The target is a DUF982 domain-containing protein from Rhodobacterales, a member of a family named for its unknown function. The binder is a 69-residue minibinder made of four helices. Structures and outcomes alike are computed: every change in binding described here is a prediction, and none has been measured.

Target sequence: MSIVSRTDAMVECALELLLHDAGPKMDVVKILVNRWPEATGLQLMVALIGAANAIEQVYAVGSPARLDADRAIRRAVLLSLDLYALESRGISPARGRDLLAFWGEEASEAGSDSP

Starting design: MDERFEEIKELVERGEDEEKAVDLLIDYLIYRAAREYEEEEFREFVGLSLEELEEILRRAFRAYARRRR

Co-folded model of the target and the binder:
């Protein structure tokens, strides 16, 4: 328990969210960054990929759980694009708090919602 | 493959050789994405080829590694 690394704790959290709480609309990364706002983009990527790997170690191809692993990889790809956008703005390394701010700015702009 | 990912995880956690960790992580992500998606499917979903994504990630994460030094 007390010897669990930060990275291991994040993988475990992502895994639990993917398998138990995360539906198609749940954003695992937003939950991770709220819990670990200091986590770097690399650590977040490791958490998503690690969770996908853990699912694939336990569940056979064709199992419904494999869809959760696919979602984790998809989310890792999309996260990588967010990290690229932050790097282009001079934020390197990007951290969870930077991502939260970035997404909040985007939501405000795009979420003007009045056509 | 698990062994490579465990090495990546350890390197990222400890921060001992982040340049290596970055290179390995990018390789691993691209491998996983290529396994999960056909080229056309990936392009529709992401708006980039896998090759373009790899280039972008190496550029971004190299800046990260250099900064930690």
């Amino acid at each position: 328990m007390s010897i669990v690394s930060r990275t291991d704790a994040m993988v475990e959290c992502a895994l639990e969210l993917l398998l138990h709480d995360a539906g198609p609309k749940m954003d695992v990364v937003k939950i991770l960054v709220n819990r670990w706002p200091e986590a770097t983009g690399l650590q977040l990527m490791v958490a998503l990929i690690g969770a996908a790997n853990a699912i694939e170690q336990v569940y056979a191809v064709g199992s419904p759980a494999r869809l959760d692993a696919d979602r984790a990889i998809r989310r890792a790809v999309l996260l990588s694009l967010d990290l690229y956008a932050l790097e282009s703005r001079g934020i390197s390394p990007a951290r969870g708090r930077d991502l939260l701010a970035f997404w909040g700015e985007e939501a405000s702009e795009a979420g003007s919602d009045s056509p | 493959m698990d062994e490579r990912f465990e090495e990546i995880k350890e390197l990222v956690e400890r921060g001992e050789d982040e340049e290596k960790a970055v290179d390995l992580l990018i390789d691993y992500l691209i491998y996983r994405a290529a396994r999960e998606y056909e080229e056309e499917e990936f392009r529709e979903f992401v708006g980039l080829s896998l090759e373009e994504l790899e280039e972008i990630l190496r550029r971004a994460f190299r800046a990260y590694a250099r900064r930690r030094r």

In the predicted complex, the binder lies across several target helices and the loop around S92 and P93. From helix 1, F5 and V12 pack on a greasy patch that includes the target's L42, V46 and I49, while K9 pairs with the target's D8. From helix 2, Y28 and R32 reach the target's N53, and R32 and R35 form salt bridges with its E56. The binder's E36 sits near two target acids, E56 and D70. Helix 3 places F42, F45 and V46 against the target's R74, V77 and L78. Helix 4 brings I56, L57, A60, F61 and Y64 to a surface that includes the target's L42, S80, L83 and Y84. This is the first working design. Each variant is compared with the working design of the moment, and replaces it only if it is predicted to bind more tightly.

## R32Q/A60Y

Problem: Two mutations come together. On helix 2, R32 hydrogen-bonds to the target's N53, forms a salt bridge with E56 and packs on I73; glutamine is polar but uncharged. On helix 4, the small A60 packs on the target's Y84 and becomes a tyrosine. Does the pair help?

Solution: The variant is predicted to bind more weakly, so the working design stays. The model gives no reliable placement for either new side chain. Losing the positive charge that faces E56 is a likely part of the cost, but the pair cannot be separated here.

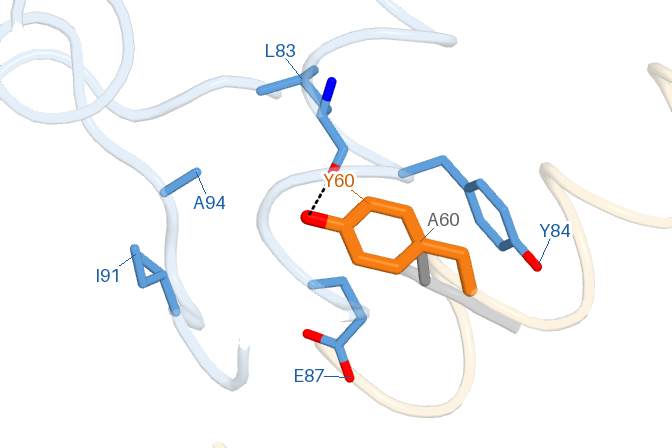
Close-up of A60Y near the target's L83, Y84, E87, I91 and A94, with the old side chain in gray, the new one in orange and the target's residues in blue. Dashes in these pictures mark polar contacts in a single prediction; a bond that most other predictions lack is treated as absent in the text.

## Y28N

Problem: Y28, in the middle of helix 2, packs on the target's I49 and N53 and also hydrogen-bonds to N53. Asparagine is polar but much smaller, with no ring. Is polarity enough at this position?

Solution: It appears not to be. The variant is predicted to bind far more weakly, and the working design is unchanged. The contacts of N28 cannot be read with confidence, but asparagine probably offers too little surface to replace the ring against I49.

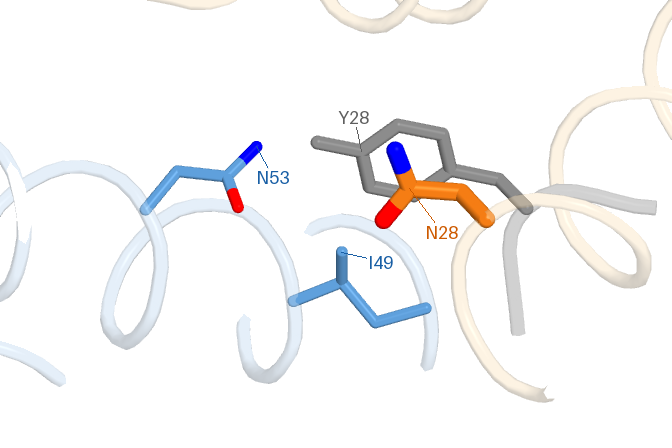
Close-up of Y28N with the target's I49 and N53.

## V12Q/F45L

Problem: V12, on helix 1, packs on the target's L42, Q43 and V46, and becomes a polar glutamine. F45, on helix 3, packs on the target's R74 and L78, and becomes leucine, which is still greasy but not aromatic. How does the interface take both?

Solution: Badly, in the prediction: the variant comes out far behind and is not kept. Neither new residue has a dependable modelled position. A polar side chain probably suits the greasy L42 and V46 poorly, though this variant alone cannot divide the loss between the two mutations.

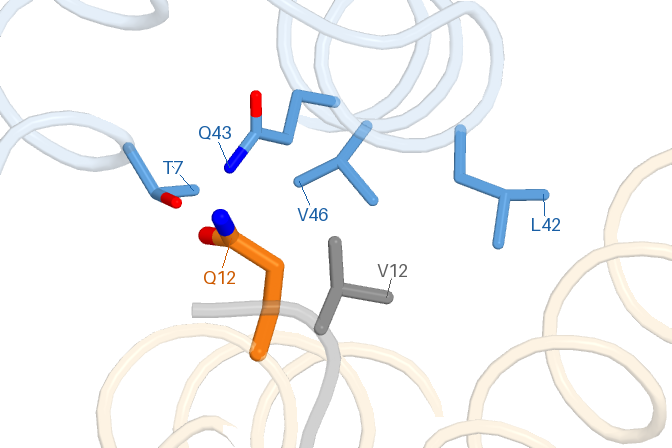
Close-up of V12Q, laid onto the earlier design's pose, with the target's T7, L42, Q43 and V46.

## F45L

Problem: Now the helix 3 mutation stands alone. F45 still packs on the target's R74 and L78, and V12 is left as it was. Can leucine do the work of phenylalanine?

Solution: The prediction puts this variant behind too, though not by the large margin seen when V12Q was also present. The working design stands. No trustworthy contacts are available for L45, but the lost aromatic ring is the likely reason. The comparison also suggests that V12Q carries a cost of its own.

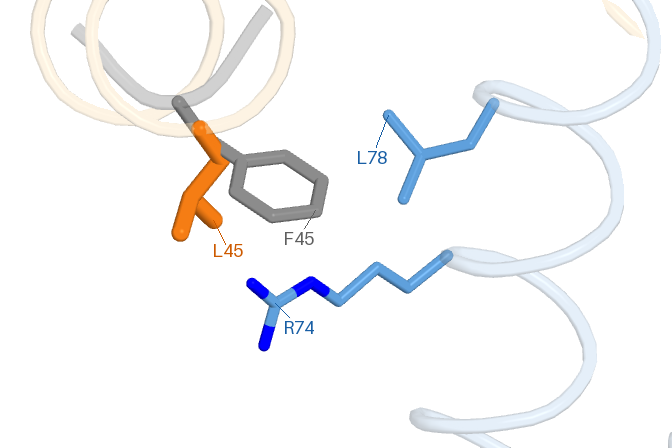
Close-up of F45L, laid onto the earlier design's pose, with the target's R74 and L78.

## R32D/F45V

Problem: R32 touches the target's N53, E56 and I73, and here becomes a short, negatively charged aspartate. F45, which packs on R74 and L78, becomes valine, smaller than leucine and also without a ring. What should happen?

Solution: The variant is predicted to bind more weakly, and the working design carries on. The predicted pose is too uncertain to show what D32 and V45 touch. Placing a negative charge where R32 met the acidic E56 is probably unfavorable, but F45V may share the blame.

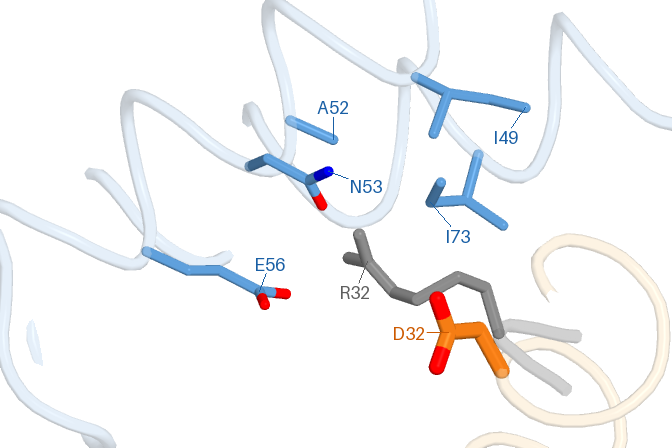
Close-up of R32D, laid onto the earlier design's pose, with the target's I49, A52, N53, E56 and I73.

## Y28W

Problem: Y28 returns, this time replaced by a larger aromatic residue. The tyrosine packs on the target's I49 and N53 and hydrogen-bonds to N53. Does tryptophan, with more ring surface, serve as well?

Solution: Far from it, according to the prediction, which has this variant binding far more weakly. It is set aside. W28 has no well-defined placement, so the cause stays open; the bulkier side chain may simply not fit where tyrosine does.

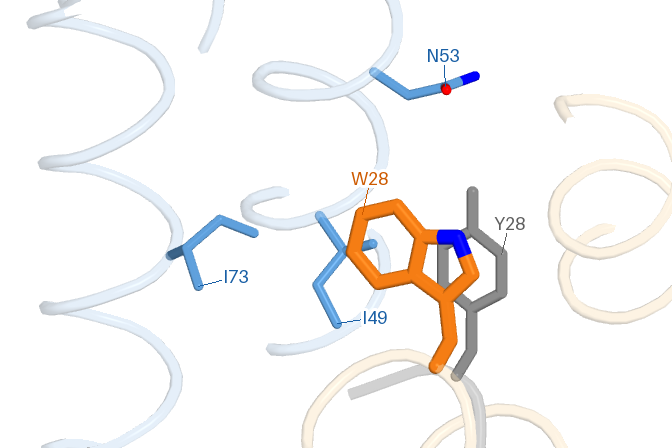
Close-up of Y28W with the target's I49, N53 and I73.

## V12F/L57M

Problem: V12 packs on the target's L42, Q43 and V46, and changes to the larger, still greasy phenylalanine. On helix 4, L57 packs on the target's S80 and changes to methionine. Is more greasy bulk an advantage?

Solution: The variant falls far behind in the prediction, leaving the working design in place. The model does not resolve the contacts of F12 or M57. Phenylalanine may be too large for the space that valine fills, but L57M is present as well, so this remains a suspicion.

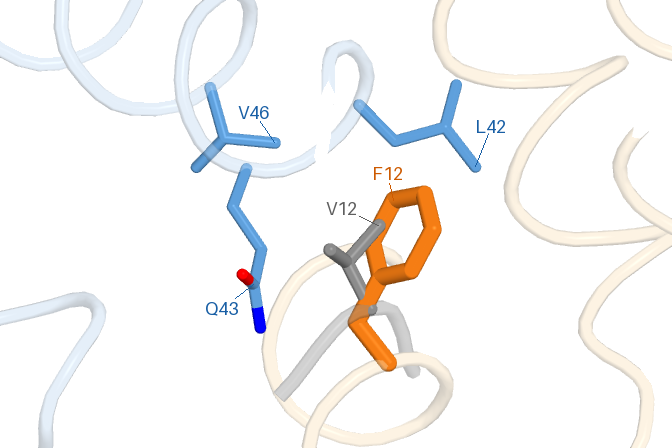
Close-up of V12F, laid onto the earlier design's pose, with the target's L42, Q43 and V46.

## Y37I

Problem: Y37 lies in the loop after helix 2, and makes only slight contact with the target's D70 and R74. Isoleucine is smaller, greasy and without a hydroxyl. Does the change matter at such a lightly used position?

Solution: It does: the variant is predicted to bind more tightly and becomes the working design. I37 now packs on the target's R74, while the binder's R67 gives up its packing on S92. Compact greasy contact with the long R74 side chain is a plausible source of the gain.

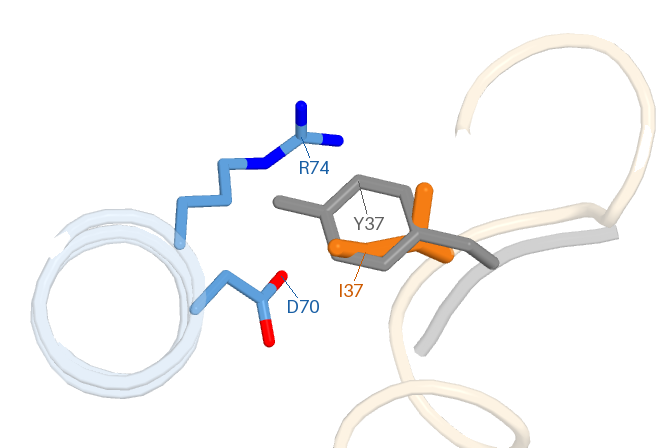
Close-up of Y37I with the target's D70 and R74.

## D2G

Problem: D2, near the start of helix 1, only grazes the target's Q57. Glycine has no side chain at all. Is anything lost?

Solution: A great deal, in the prediction: the variant comes out far behind, and the working design keeps D2. Yet G2 has the same faint contact with Q57 that D2 had. The contacts therefore do not explain the size of the drop.

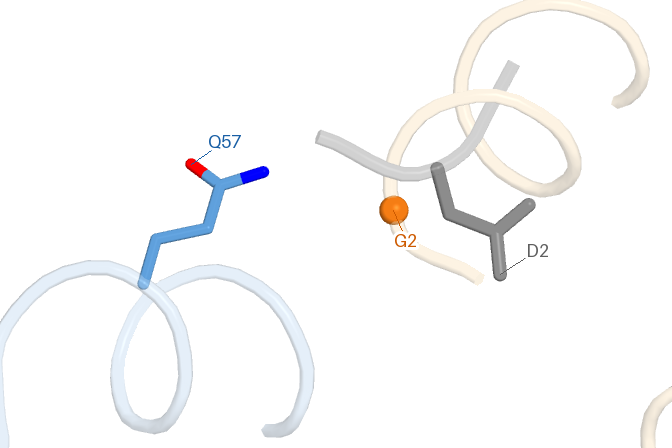
Close-up of D2G with the target's Q57.

## I37A

Problem: I37, now part of the working design, packs on the target's R74. Alanine is also nonpolar but far smaller. Does the loop need the larger side chain?

Solution: The prediction says yes, with the alanine variant expected to bind far more weakly. I37 remains. No clear position emerges for A37, but it probably has too little surface to cover R74.

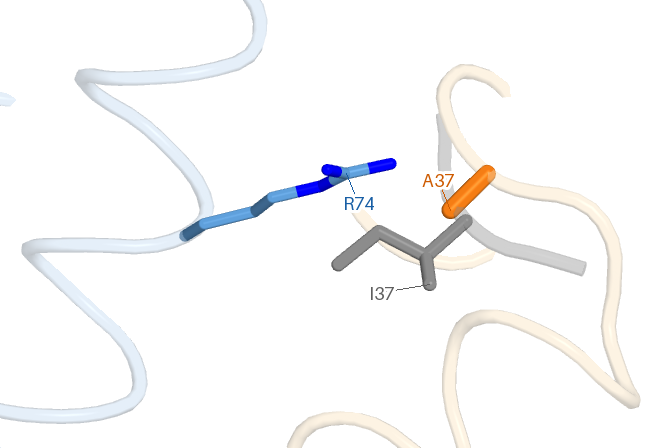
Close-up of I37A with the target's R74.

## L53Y

Problem: L53, on helix 4, packs on the target's L81. Tyrosine is larger and aromatic, and adds a hydroxyl. Is it a better neighbor for this part of the target?

Solution: This variant comes out ahead in the prediction and becomes the working design. Y53 keeps the contact with L81, adds packing on V77 and hydrogen-bonds to S80. Elsewhere, L29 loses its packing on the target's M45, and Y64 loses its packing on P93. The tyrosine's wider reach, greasy and polar at once, likely outweighs those losses.

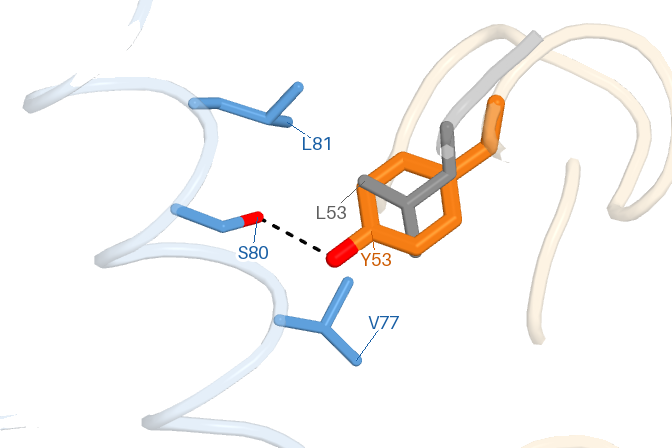
Close-up of L53Y with the target's V77, S80 and L81.

## R32K/F45Y

Problem: R32 contacts the target's N53, E56 and I73, and becomes lysine, which keeps the positive charge. F45 packs on the target's R74, V77 and L78, and becomes tyrosine, which keeps the ring. Are these mild substitutions tolerated?

Solution: Not in the prediction, where the variant binds far more weakly; the working design is retained. K32 keeps the salt bridge with E56 and the packing on I73, but not the hydrogen bond to N53. Y45 gains a hydrogen bond to the backbone of R74, yet no longer packs on V77. The binder's R35 also loses its salt bridge with E56, while V46 and Y64 gain some packing. The lost polar contacts around N53 and E56 may weigh most, but the two mutations are not separated.

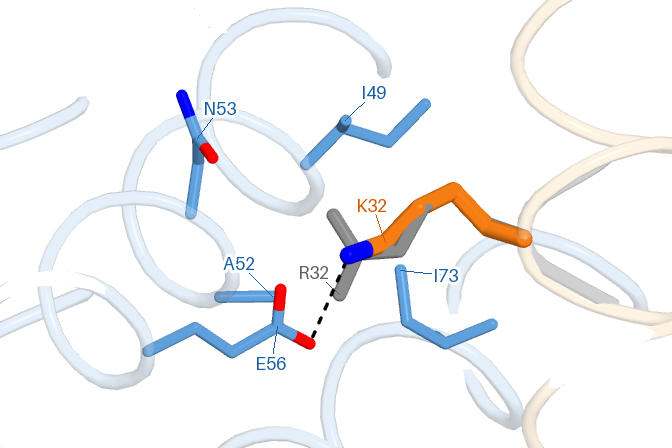
Close-up of R32K with the target's I49, A52, N53, E56 and I73.

## E36R

Problem: E36, at the end of helix 2, packs on the target's I73 but sits close to two residues of its own charge, E56 and D70. Arginine reverses that charge. Does this settle the mismatch?

Solution: On paper it does, since R36 forms salt bridges with both E56 and D70. Even so, the variant is predicted to bind more weakly and is not adopted. R36 lies near the target's like-charged R66 and no longer packs on I73, and the binder's R35 loses its own salt bridge with E56. The new pairings probably do not repay these losses.

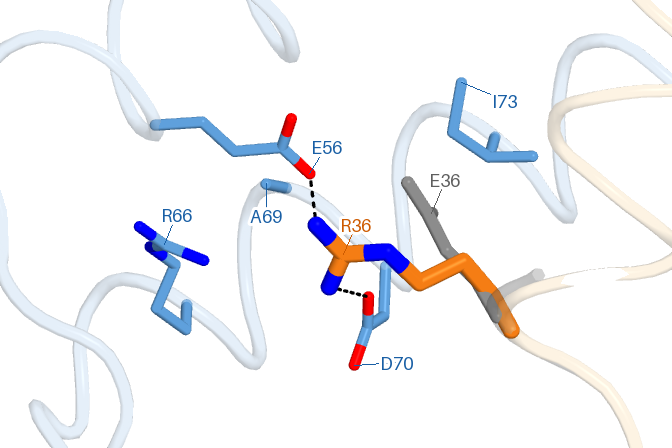
Close-up of E36R with the target's E56, R66, A69, D70 and I73.

## R32E

Problem: R32 is changed on its own here. It hydrogen-bonds to the target's N53, pairs with E56 and packs on I73. What does a glutamate do in its place?

Solution: It is predicted to weaken binding by a large margin, and R32 stays. E32 still packs on I73 but now places a negative charge near the negative E56. Replacing attraction with repulsion is the likely reason, and no second mutation clouds the result.

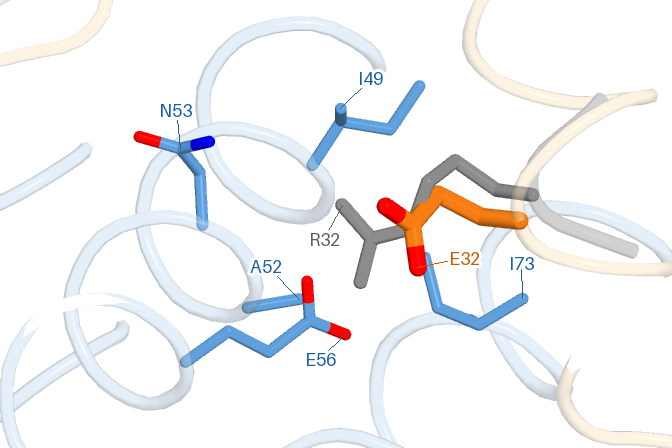
Close-up of R32E with the target's I49, A52, N53, E56 and I73.

## I37E

Problem: I37 packs on the target's R74, a positively charged residue. Glutamate could pair with that charge. Is a salt bridge worth more than greasy packing?

Solution: Here the prediction favors the isoleucine: the glutamate variant binds more weakly and is dropped. E37 does form the salt bridge with R74 and still packs on it. One possible reason is that its charge also lies near the target's acidic D70, but the contacts do not settle the matter.

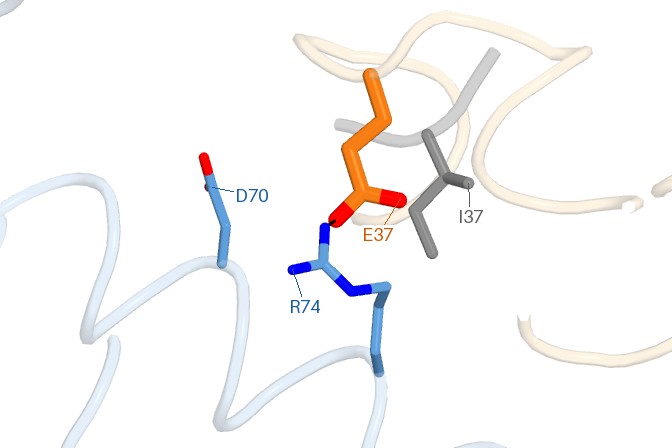
Close-up of I37E with the target's D70 and R74.

## M1S

Problem: M1, at the very start of the chain, has only a marginal contact with the target's Q57. Serine is small and polar. Does it matter which one is there?

Solution: The serine variant is predicted to bind more tightly, and becomes the working design. S1 itself has no lasting contact with the target. A salt bridge appears between the binder's R67 and the target's E87, but nothing ties it clearly to the mutation, so the gain is largely unexplained.

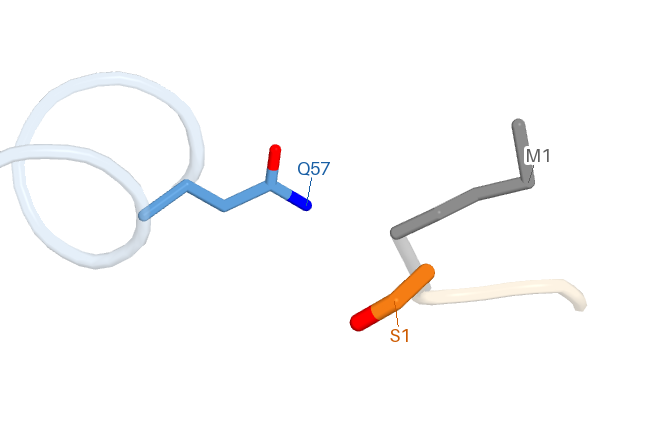
Close-up of M1S with the target's Q57.

## F5Y/A63P

Problem: F5, on helix 1, packs on the target's V46, I49 and G50, and gains a hydroxyl as tyrosine. A63, on helix 4, barely reaches the target's E87 and becomes the stiffer proline. What does the pair do?

Solution: Together they are predicted to improve binding, and the variant becomes the working design. Y5 keeps all of its packing, adds N53, and hydrogen-bonds to the backbone of V46. P63 packs on S92. F61 and V46 of the binder gain packing, while Y64 loses S92 and R67 loses its salt bridge with E87. A ring that keeps its greasy contacts and adds a polar one is a likely help, but the credit cannot be divided.

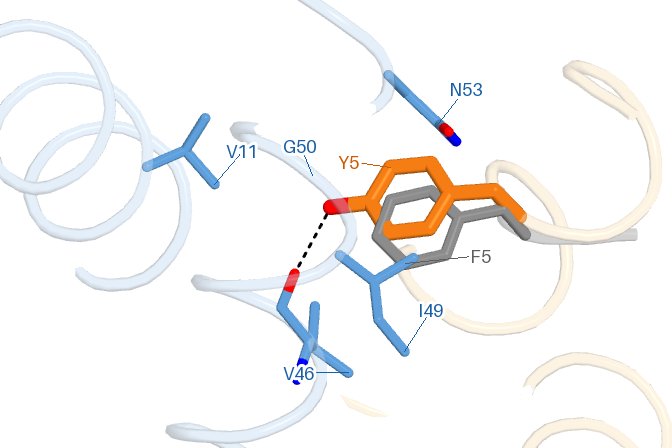
Close-up of F5Y with the target's V11, V46, I49, G50 and N53.

## E36R, on the current working design

Problem: The same charge reversal is tried in a changed setting. E36 still packs on the target's I73, close to the acidic E56 and D70. Does arginine fare differently now?

Solution: No, the variant is again predicted to bind more weakly, and E36 stays. This time R36 holds no stable contact with the target. Lost packing on I73 is common to both attempts and may be part of the reason.

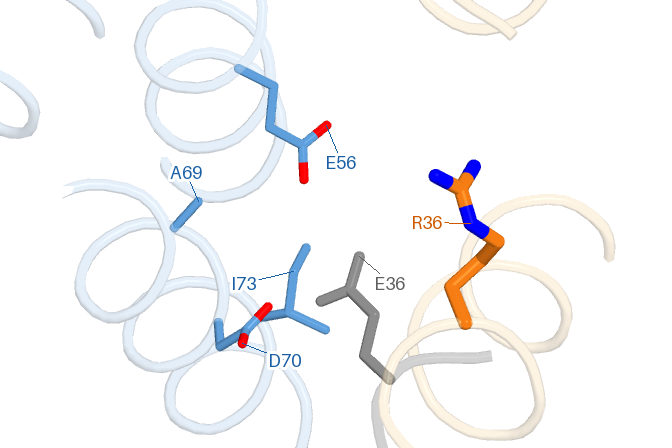
Close-up of E36R with the target's E56, A69, D70 and I73.

## The final design

The best design overall is the one carrying M1S/F5Y/Y37I/L53Y/A63P. It is predicted to bind far more tightly than the starting design, through an interface the model places with confidence.

Final design: SDERYEEIKELVERGEDEEKAVDLLIDYLIYRAAREIEEEEFREFVGLSLEEYEEILRRAFRPYARRRR

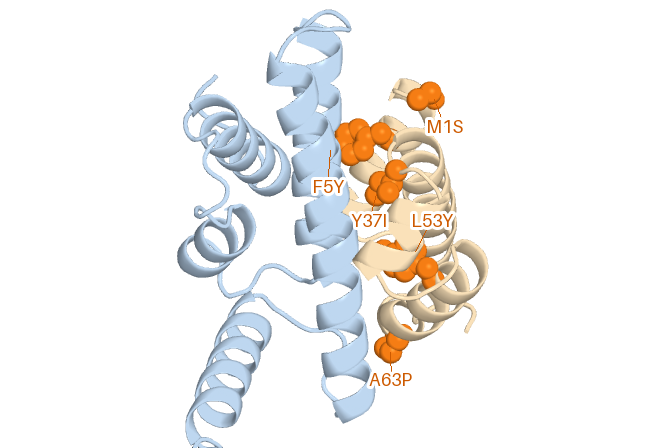
The whole final complex, with the target in pale blue, the binder in pale orange and the side chains that differ from the start as orange spheres.

## What this target wants from a binder

The predictions favor a binder that covers the target's greasy helices closely and meets its few charged and polar residues with matching groups. Around the target's L42, V46 and I49, they favor valine at V12 and tyrosine at Y28. Both replacements for Y28, one smaller and one larger, fall far behind on their own. The evidence at V12 is less clean, because its mutations always come with others. Tyrosine at position 5 also appears to suit this patch, though it is tested only alongside A63P.

Near the target's N53 and E56, the predictions favor arginine at R32. Every variant that replaces it does worse, and R32E shows this without a partner mutation. At the neighboring E36, reversing the charge fails twice, so nearby acids on the target do not guarantee that a new arginine will help.

Around the target's R74, V77 and L81, the favored side chains are greasy or aromatic: phenylalanine at F45, isoleucine at I37 and tyrosine at Y53. Leucine is a poorer choice at F45, and both alanine and glutamate are poorer at I37.

The predictions advise against shrinking side chains that fill the interface, placing negative charge beside E56, and assuming that a new salt bridge pays for lost packing. The start of the chain calls for caution too: D2G is costly and M1S helpful, and the contacts explain neither well.